Designing an antibody against YitW

How can an antibody cover exposed leucines, prolines and a tryptophan while satisfying the charged and polar groups between them? Burying a greasy surface is favorable, but a polar group stripped of water needs a new partner. This is the problem posed by our site on the bacterial protein annotated as N-6 adenine-specific DNA methylase YitW.

Target sequence: MNKKDQIIEEIRKIYDPELPVNIYELGLIYDVTVENDNFAKIKMTLTTPNCPVAESLPKEVKEGAMQVEGIEDVDLELVWDPPWNKDMMSEAAKLELNL

Starting antibody Fv: VH: QVQLVQSGAEVKKPGASVKVSCKASGYTFTDYTINWMRQAPGQGLEWMGWIHPFFDVRTYADKFQGRVTFTLDTSISTAYMELSRLRSDDTAVYYCARLPTPYYDPDSTKWGQGTLVTVSS VL: DVVMTQSPLSLPVTLGQPASISCRSSQSLVKSNGKTELHWYLQKPGQSPQLLIYLASNRSWGVPDRFSGSGSGTDFTLKISRVEAEDVGVYYCMQRVGLTYTFGQGTKLEIK

The predicted pose of the binder on its target:
Amino acid sequence: MNKKDQIIEEIRKIYDPELPVNIYELGLIYDVTVENDNFAKIKMTLTTPNCPVAESLPKEVKEGAMQVEGIEDVDLELVWDPPWNKDMMSEAAKLELNL
Amino acid sequence: QVQLVQSGAEVKKPGASVKVSCKASGYTFTDYTINWMRQAPGQGLEWMGWIHPFFDVRTYADKFQGRVTFTLDTSISTAYMELSRLRSDDTAVYYCARLPTPYYDPDSTKWGQGTLVTVSS
Amino acid sequence: DVVMTQSPLSLPVTLGQPASISCRSSQSLVKSNGKTELHWYLQKPGQSPQLLIYLASNRSWGVPDRFSGSGSGTDFTLKISRVEAEDVGVYYCMQRVGLTYTFGQGTKLEIK
């Protein structure tokens, strides 16, 4: 499993504060790339800039990505464009939420 | 301060519907679920379901599936619970609430004052 | 569905004495994130329920330290070290594992 996939598996351990679905399956992670086999770049969104997890959830994502062997640094960017929408949820998330 | 203010008491006939409102203030309405509970006279608390305003997803307890609908008006930070085909055993106090999360703070948990719905023939 | 069973259902207590309420679940309340989704509420006469204990053992804001929660997995206990008159009401445990939530039956605490 390549480092990008390992990072995604760490992110799948991180759940929404209220929904019983991990944040990757909710569609909150817009991009994961690994540069030079040791540097991860992650783009993610949240519900609003002032949501209760605005500091903690990005920190968990960054710390999770740092758990992957060979990853030396992580650049995490909060983005608000494009705005999140329901079609960004995975089929697994839709099944879990009976959608 | 977080507040959930519910609509007033209602008296309904069997077979009718009731729509209870829950107006939220003191927080960003779309960031948190709204849960609905009820409590029949002299009975325990019963969870009916939740709605998440941002993700626009709903879950209903099996007992109420097909009779209850949760809706929102985000422009006025208000959640609604509509219960249809009312029976006398639907007589209860209905509550809206924000329930605890792993990211708890003192204002993250709040219940509305309750709305008595009486179903009588 | 997760079944929540409280005992006792009626709890008469002498003022100043300890009280203990048990809550058992039909399955583990530990989520994959390691958090235990077991919460305790008090509903005083004529009032809405108020949160006492969240995530099994954490006191909510303003809750006196004579209240404590403990337990893990499927067995949980709420303790009051010295019961006061203001503690009268119905105590509920509640779980939120997965999509659906369940309350225990309630324990009515009264001063005898």

Heavy- and light-chain residues carry the prefixes H: and L:, target residues carry none, and numbering is sequential along each chain. Every structure and effect on binding here comes from computation, not experiment. Each trial alters the parent, the best design so far.

Trial 1. What happens with H:D31S/H:D56G/L:A56V/L:V97L?

Prediction: A large predicted loss. In the parent, H:D31 hydrogen-bonds to T47 and T48, and H:D56 forms a salt bridge with K86, while neither light-chain position makes steady contact. Removing the carboxylates is a plausible cause, but the variant has no reliable modelled structure to check.

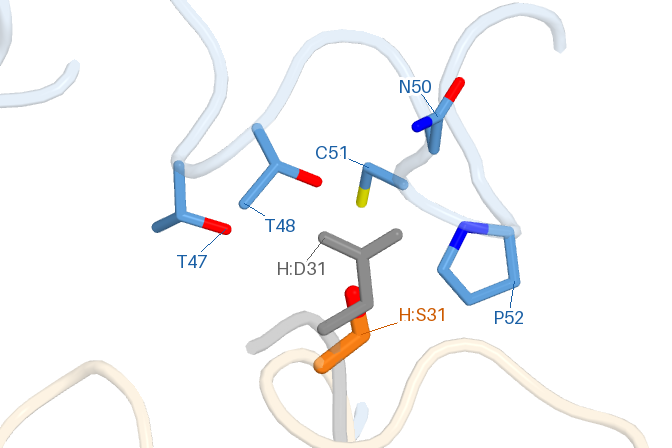
H:D31S beside T47, T48 and C51, with the old side chain gray, the new one orange and target residues blue. Dashes in these pictures mark polar contacts in a single prediction; the description keeps to bonds found in a majority of the models.

Trial 2. How does H:F55L/H:T101A/L:L99K fare?

Prediction: It is predicted to impair binding. H:F55 lies against L19, L26, T47 and W84; of these, the smaller leucine keeps L19 and W84, suggesting a poorer fit. H:A101 touches P17 instead of E18, L:K99 trades L97 for E96, and H:D31 loses its bond to T47.

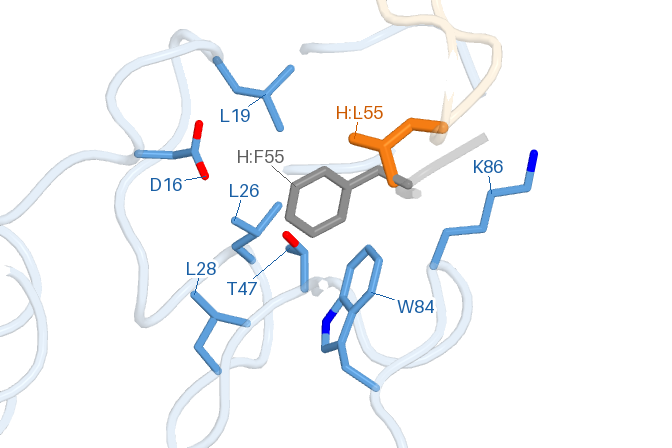
H:F55L among L19, L26, T47 and W84.

Trial 3. What about H:D31V/H:F55D/H:R58F?

Prediction: Binding is predicted to suffer greatly. The variant cannot be placed reliably, so we reason from the parent. Valine cannot reproduce the side-chain hydrogen bonds of H:D31, and H:D55 would bring charge into a largely hydrophobic patch. H:R58 only grazes L97.

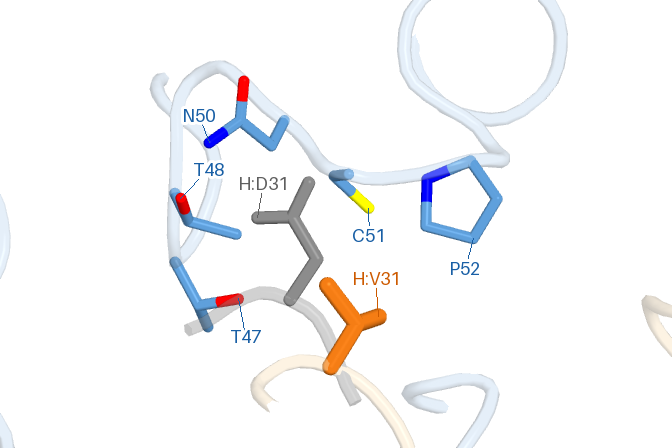
H:D31V near T47, T48 and P52.

Trial 4. What follows from H:F55Y/H:Y103K/L:S32D/L:N33D?

Prediction: A predicted gain, and this becomes the parent. H:Y55 keeps a ring against L19, L26 and W84 and adds a hydrogen bond to D16, as suits a greasy patch with a polar rim. H:K103 gives up tyrosine's packing on P17, V53 and S56 for a salt bridge with E60, while neighboring H:Y104 takes up P17 and V53. L:D32 gains a hydrogen bond to Y15, and L:D33 has no steady partner. No single change can claim the credit.

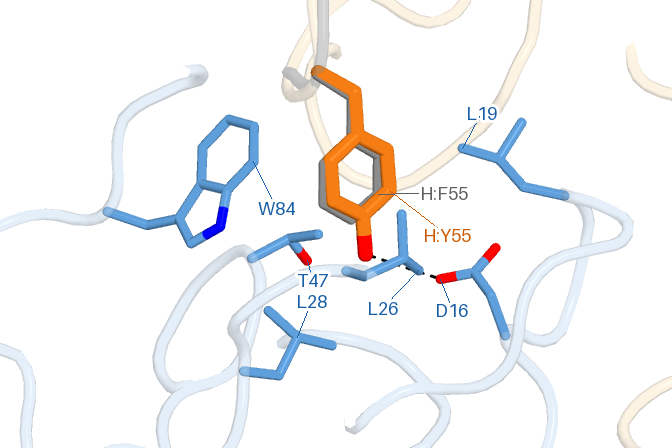
H:F55Y with D16, L19, L26 and W84.

Trial 5. Where does H:T33S/H:Y55F/L:D32G/L:R96K lead?

Prediction: To a large predicted loss. H:S33 keeps its hydrogen bonds to E18 but, lacking threonine's methyl, loses the packing. H:F55 has no hydroxyl for D16, L:G32 nearly lets go of Y15, and L:K96 drops an already faint contact. H:D31 also loses its bonds to T47 and T48, so the damage appears widespread.

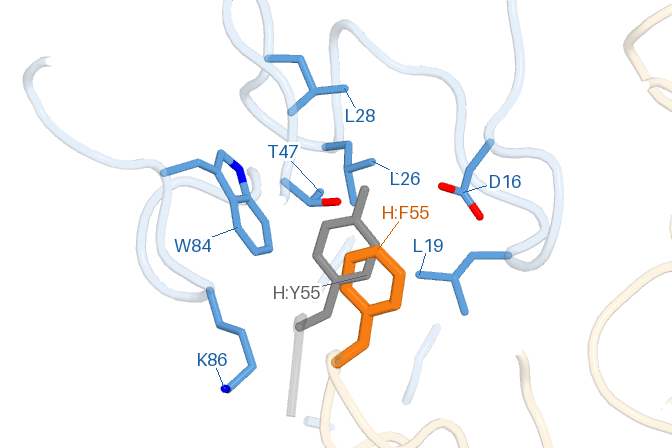
H:Y55F beside D16, L19 and W84.

Trial 6. What would you expect of H:Y55R/H:Y104T/L:L99F?

Prediction: It is predicted to impair binding severely. No dependable structure emerges. The changes remove the ring beside L19 and W84 and the ring covering P17 and V53, and neither charged arginine nor small threonine seems a likely substitute. They also enlarge the side chain facing P20 and L97.

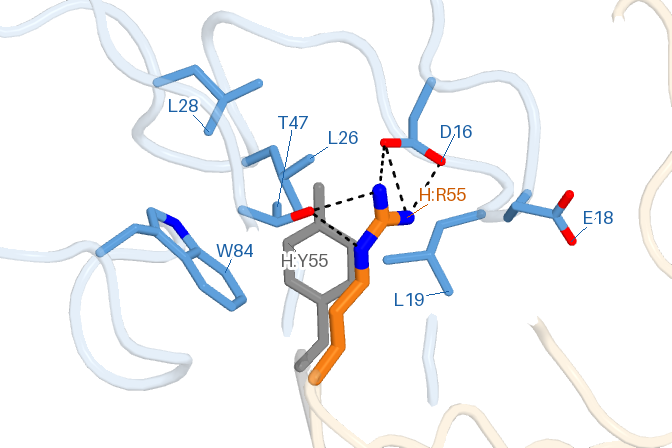
H:Y55R near D16, L19 and W84.

Trial 7. And H:Y55F/H:D56G/H:K103Y/L:D33N?

Prediction: The predicted loss is large. The parent's salt bridges to K86 and E60 become impossible, as does the hydroxyl bond to D16. Glycine may also loosen its loop, though the modelled complex is too uncertain to tell.

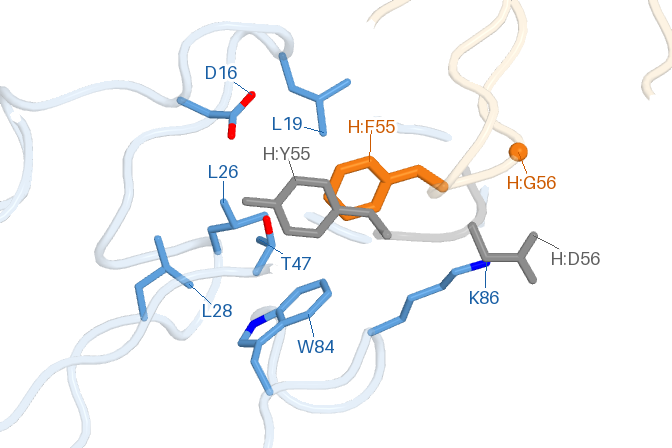
H:Y55F/H:D56G with D16, W84 and K86.

Trial 8. What does H:T109D/L:K31R/L:K35Y do?

Prediction: It is predicted to improve binding, and all three changes are carried forward. L:R31 now brushes Y15, D16, E18 and L19, where lysine has no steady contact. Arginine's longer reach may help, but neither H:D109 nor L:Y35 engages the target, and such faint contacts do not really explain the result.

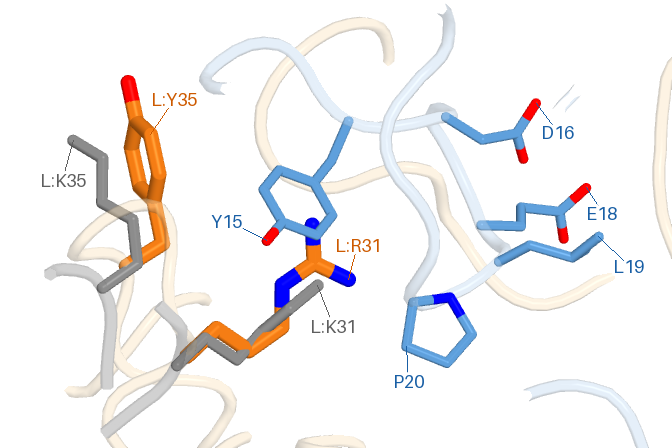
L:K31R/L:K35Y with Y15, D16, E18 and L19.

Trial 9. How about H:T101A/H:D105P/L:Y101H?

Prediction: A predicted gain makes this the new parent. H:A101 keeps P17 but leaves E18, H:P105 skims P52 as the aspartate does, and L:H101 loses a marginal touch on E18. Elsewhere, H:Y104 loses a hydrogen bond to E60, while H:T28 gains one to N50 and H:D31 gains one to the T48 backbone. The benefit may be indirect, with a smaller residue and a rigid proline letting the loops settle differently.

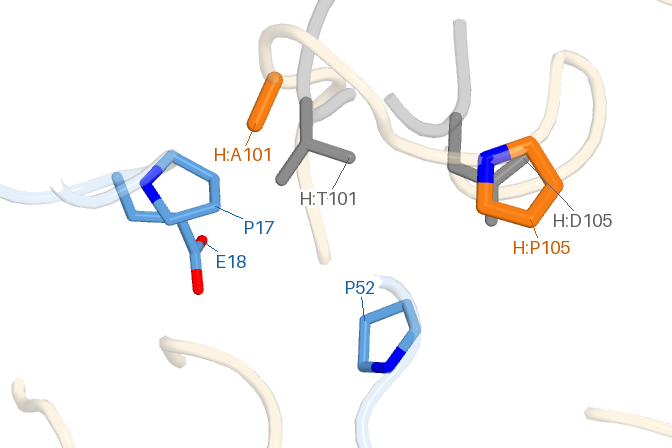
H:T101A/H:D105P near P17, E18 and P52.

Trial 10. What comes of H:F54G/H:A101F/H:P102I?

Prediction: These changes are predicted to impair binding sharply. H:F101 reaches P17, E18, P52 and V53, and H:I102 makes a backbone hydrogen bond with P17. Yet glycine all but abandons the packing of H:F54 on T47 and W84, and bonds from H:T28 to N50 and H:D31 to T47 disappear. New contacts apparently need not repay those lost.

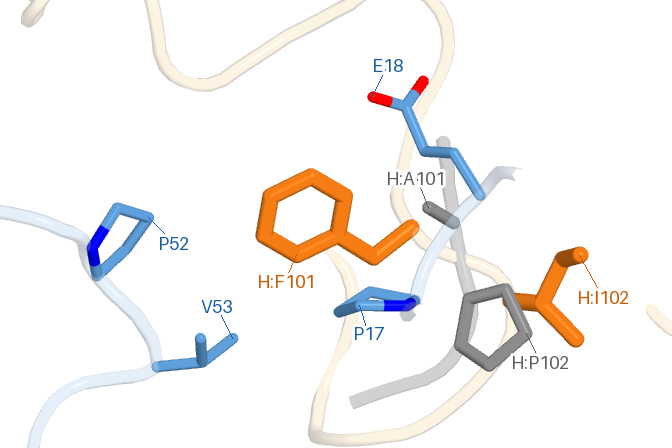
H:A101F/H:P102I with P17, E18, P52 and V53.

Trial 11. How does H:Y55F/H:K103Y/L:D33N/L:A56V compare with the parent?

Prediction: It gives a predicted loss. H:F55 stays packed but forfeits the D16 bond. H:Y103 hydrogen-bonds to E60, whereas lysine offers a salt bridge and also reaches the Y15 backbone. L:N33 still touches Y15, and L:V56 makes no steady contact, but L:R31 loses its bonds to the D16 and P17 backbone. Trial 7 shares three of these changes and fares worse, hinting that H:D56 matters, although the parents differ.

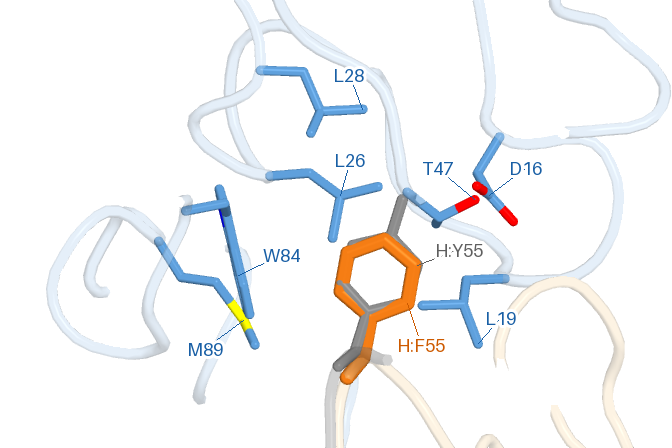
H:Y55F among D16, L19, L26 and W84.

Trial 12. What is the effect of H:D31S/L:R96K/L:L99F?

Prediction: The set is predicted to impair binding. H:D31 hydrogen-bonds to T47, T48 and the backbone of T48 and C51; the shorter, neutral serine bonds only to T48. L:K96 lets go of E18. L:F99 spreads onto V21 and E96, seemingly without compensating.

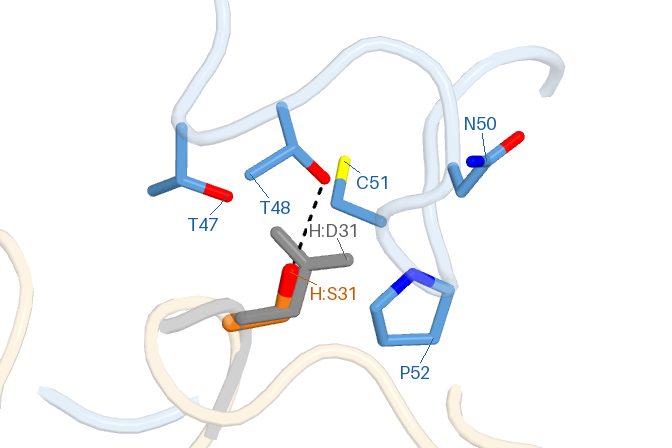
H:D31S beside T47, T48 and C51.

Trial 13. And what of H:D31S/H:D56E/L:D33V?

Prediction: Again a predicted loss. Serine thins the same network, and L:V33 leaves Y15. H:E56 keeps its charge yet scarcely reaches K86, which suggests that the salt bridge depends on side-chain length too.

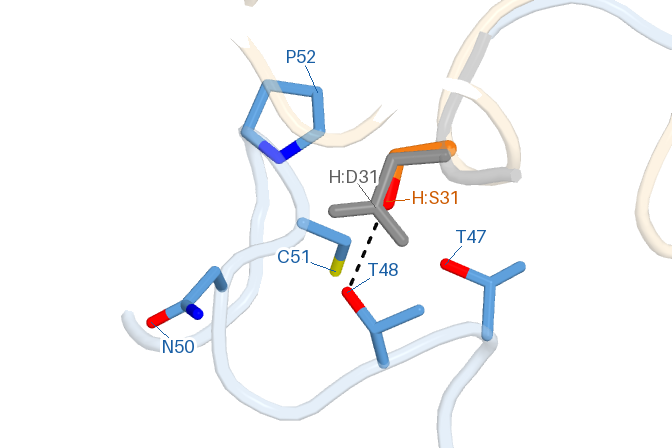
H:D31S with T47, T48, N50 and C51.

Trial 14. Where does H:D56G/H:K103Y/L:D32S take us?

Prediction: To a steep predicted loss. The changes remove the charged partners of K86 and E60 and the aspartate bonded to Y15. Like the other variants containing H:D56G, this one has no trustworthy placement, though that change is never tested alone.

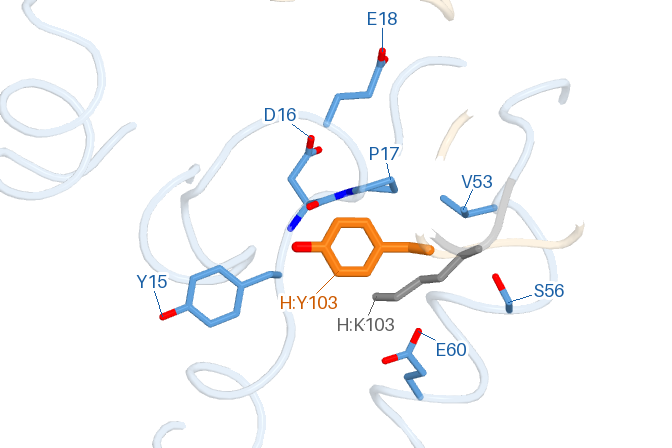
H:K103Y near Y15, V53 and E60, with the variant laid onto the parent's pose.

Trial 15. What results from H:K103H/L:R31M/L:V97F/L:L99N?

Prediction: Binding is predicted to weaken. H:H103, probably neutral, hydrogen-bonds to E60 without a salt bridge. L:M31 cannot donate arginine's bonds to the D16 and P17 backbone. L:N99 exchanges packing on L97 for a bond to the E96 backbone, and L:F97 loses a slight touch on P20. Losing the positive side chains is a reasonable explanation.

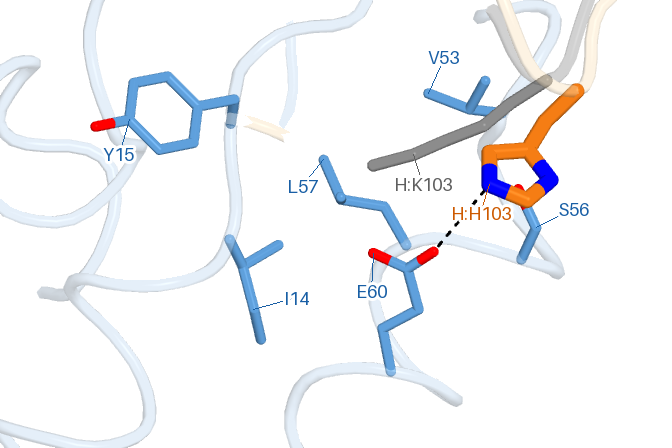
H:K103H near Y15, S56 and E60.

Trial 16. What should H:D31L/H:T33N/H:H52N do?

Prediction: It brings a large predicted loss. H:L31 still rests on C51 and P52 but makes no hydrogen bonds, so similar size seems insufficient here. H:N33 keeps a side-chain bond to E18 while losing the backbone one, and H:N52 largely withdraws from L19.

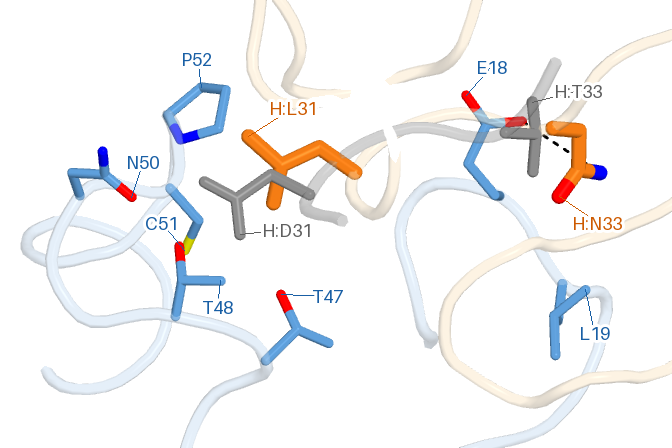
H:D31L/H:T33N with E18, T47, T48 and C51.

Trial 17. How does H:Y104F/L:E37S/L:R96N turn out?

Prediction: Predicted binding is essentially unchanged, and the parent stays. H:F104 preserves the packing on P17, E18, P52 and V53 without the hydroxyl bond to E18. L:N96 loses contact with E18, and L:S37 gives up a faint touch on P17. These interactions look dispensable, which argues against blaming L:R96K for the results of trials 5 and 12.

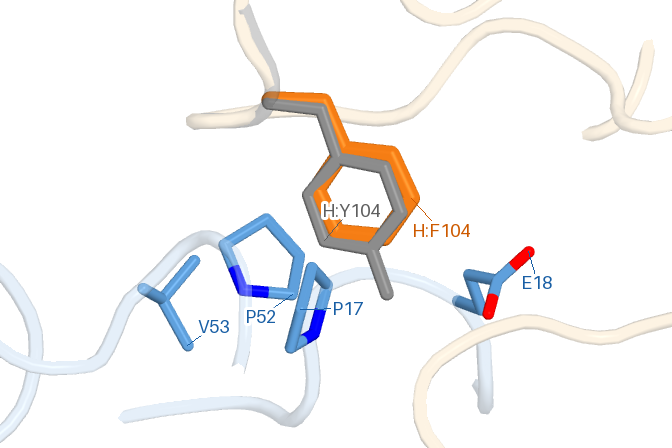
H:Y104F against P17, E18, P52 and V53.

The best design is therefore that of trial 9, which is predicted to bind far better than the start. It carries H:F55Y/H:T101A/H:Y103K/H:D105P/H:T109D and L:K31R/L:S32D/L:N33D/L:K35Y/L:Y101H.

Final sequence: VH: QVQLVQSGAEVKKPGASVKVSCKASGYTFTDYTINWMRQAPGQGLEWMGWIHPFYDVRTYADKFQGRVTFTLDTSISTAYMELSRLRSDDTAVYYCARLPAPKYPPDSDKWGQGTLVTVSS VL: DVVMTQSPLSLPVTLGQPASISCRSSQSLVRDDGYTELHWYLQKPGQSPQLLIYLASNRSWGVPDRFSGSGSGTDFTLKISRVEAEDVGVYYCMQRVGLTHTFGQGTKLEIK

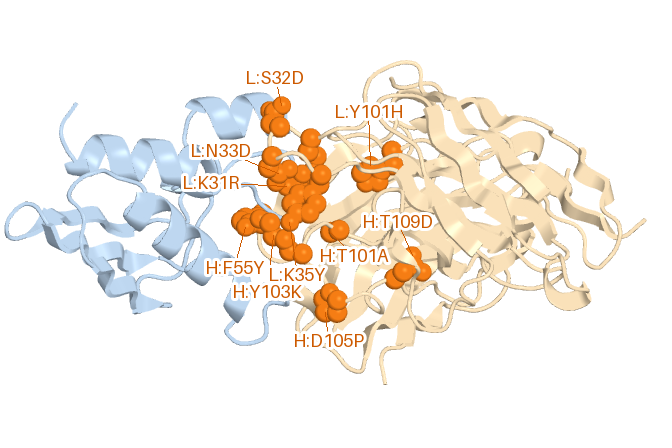
The whole final complex, with the target pale blue, the binder pale orange and side chains that differ from the start as orange spheres.

So what does this target want? Because the changes come in groups, each preference is an inference. The predictions favor aromatic rings on the hydrophobic patches: H:F54 and H:Y55 around W84, with the tyrosine also covering L19 and L26 and bonding to D16, and tyrosine or phenylalanine at H:104 over P17 and V53. H:W50 and H:H52 flank L19, and L:L99 covers P20 and L97.

Around these, the predictions favor closely fitted polar partners: aspartate at H:31 for the T47 to C51 loop, threonine at H:33 for E18, aspartate at H:56 for K86, lysine at H:103 for E60, arginine at L:31 for the D16 and P17 backbone, and aspartate at L:32 for Y15. They disfavor designs that remove the rings at H:54 or H:55, put charge at H:55, neutralize H:31 or H:103, or replace H:D56 with glycine or even glutamate.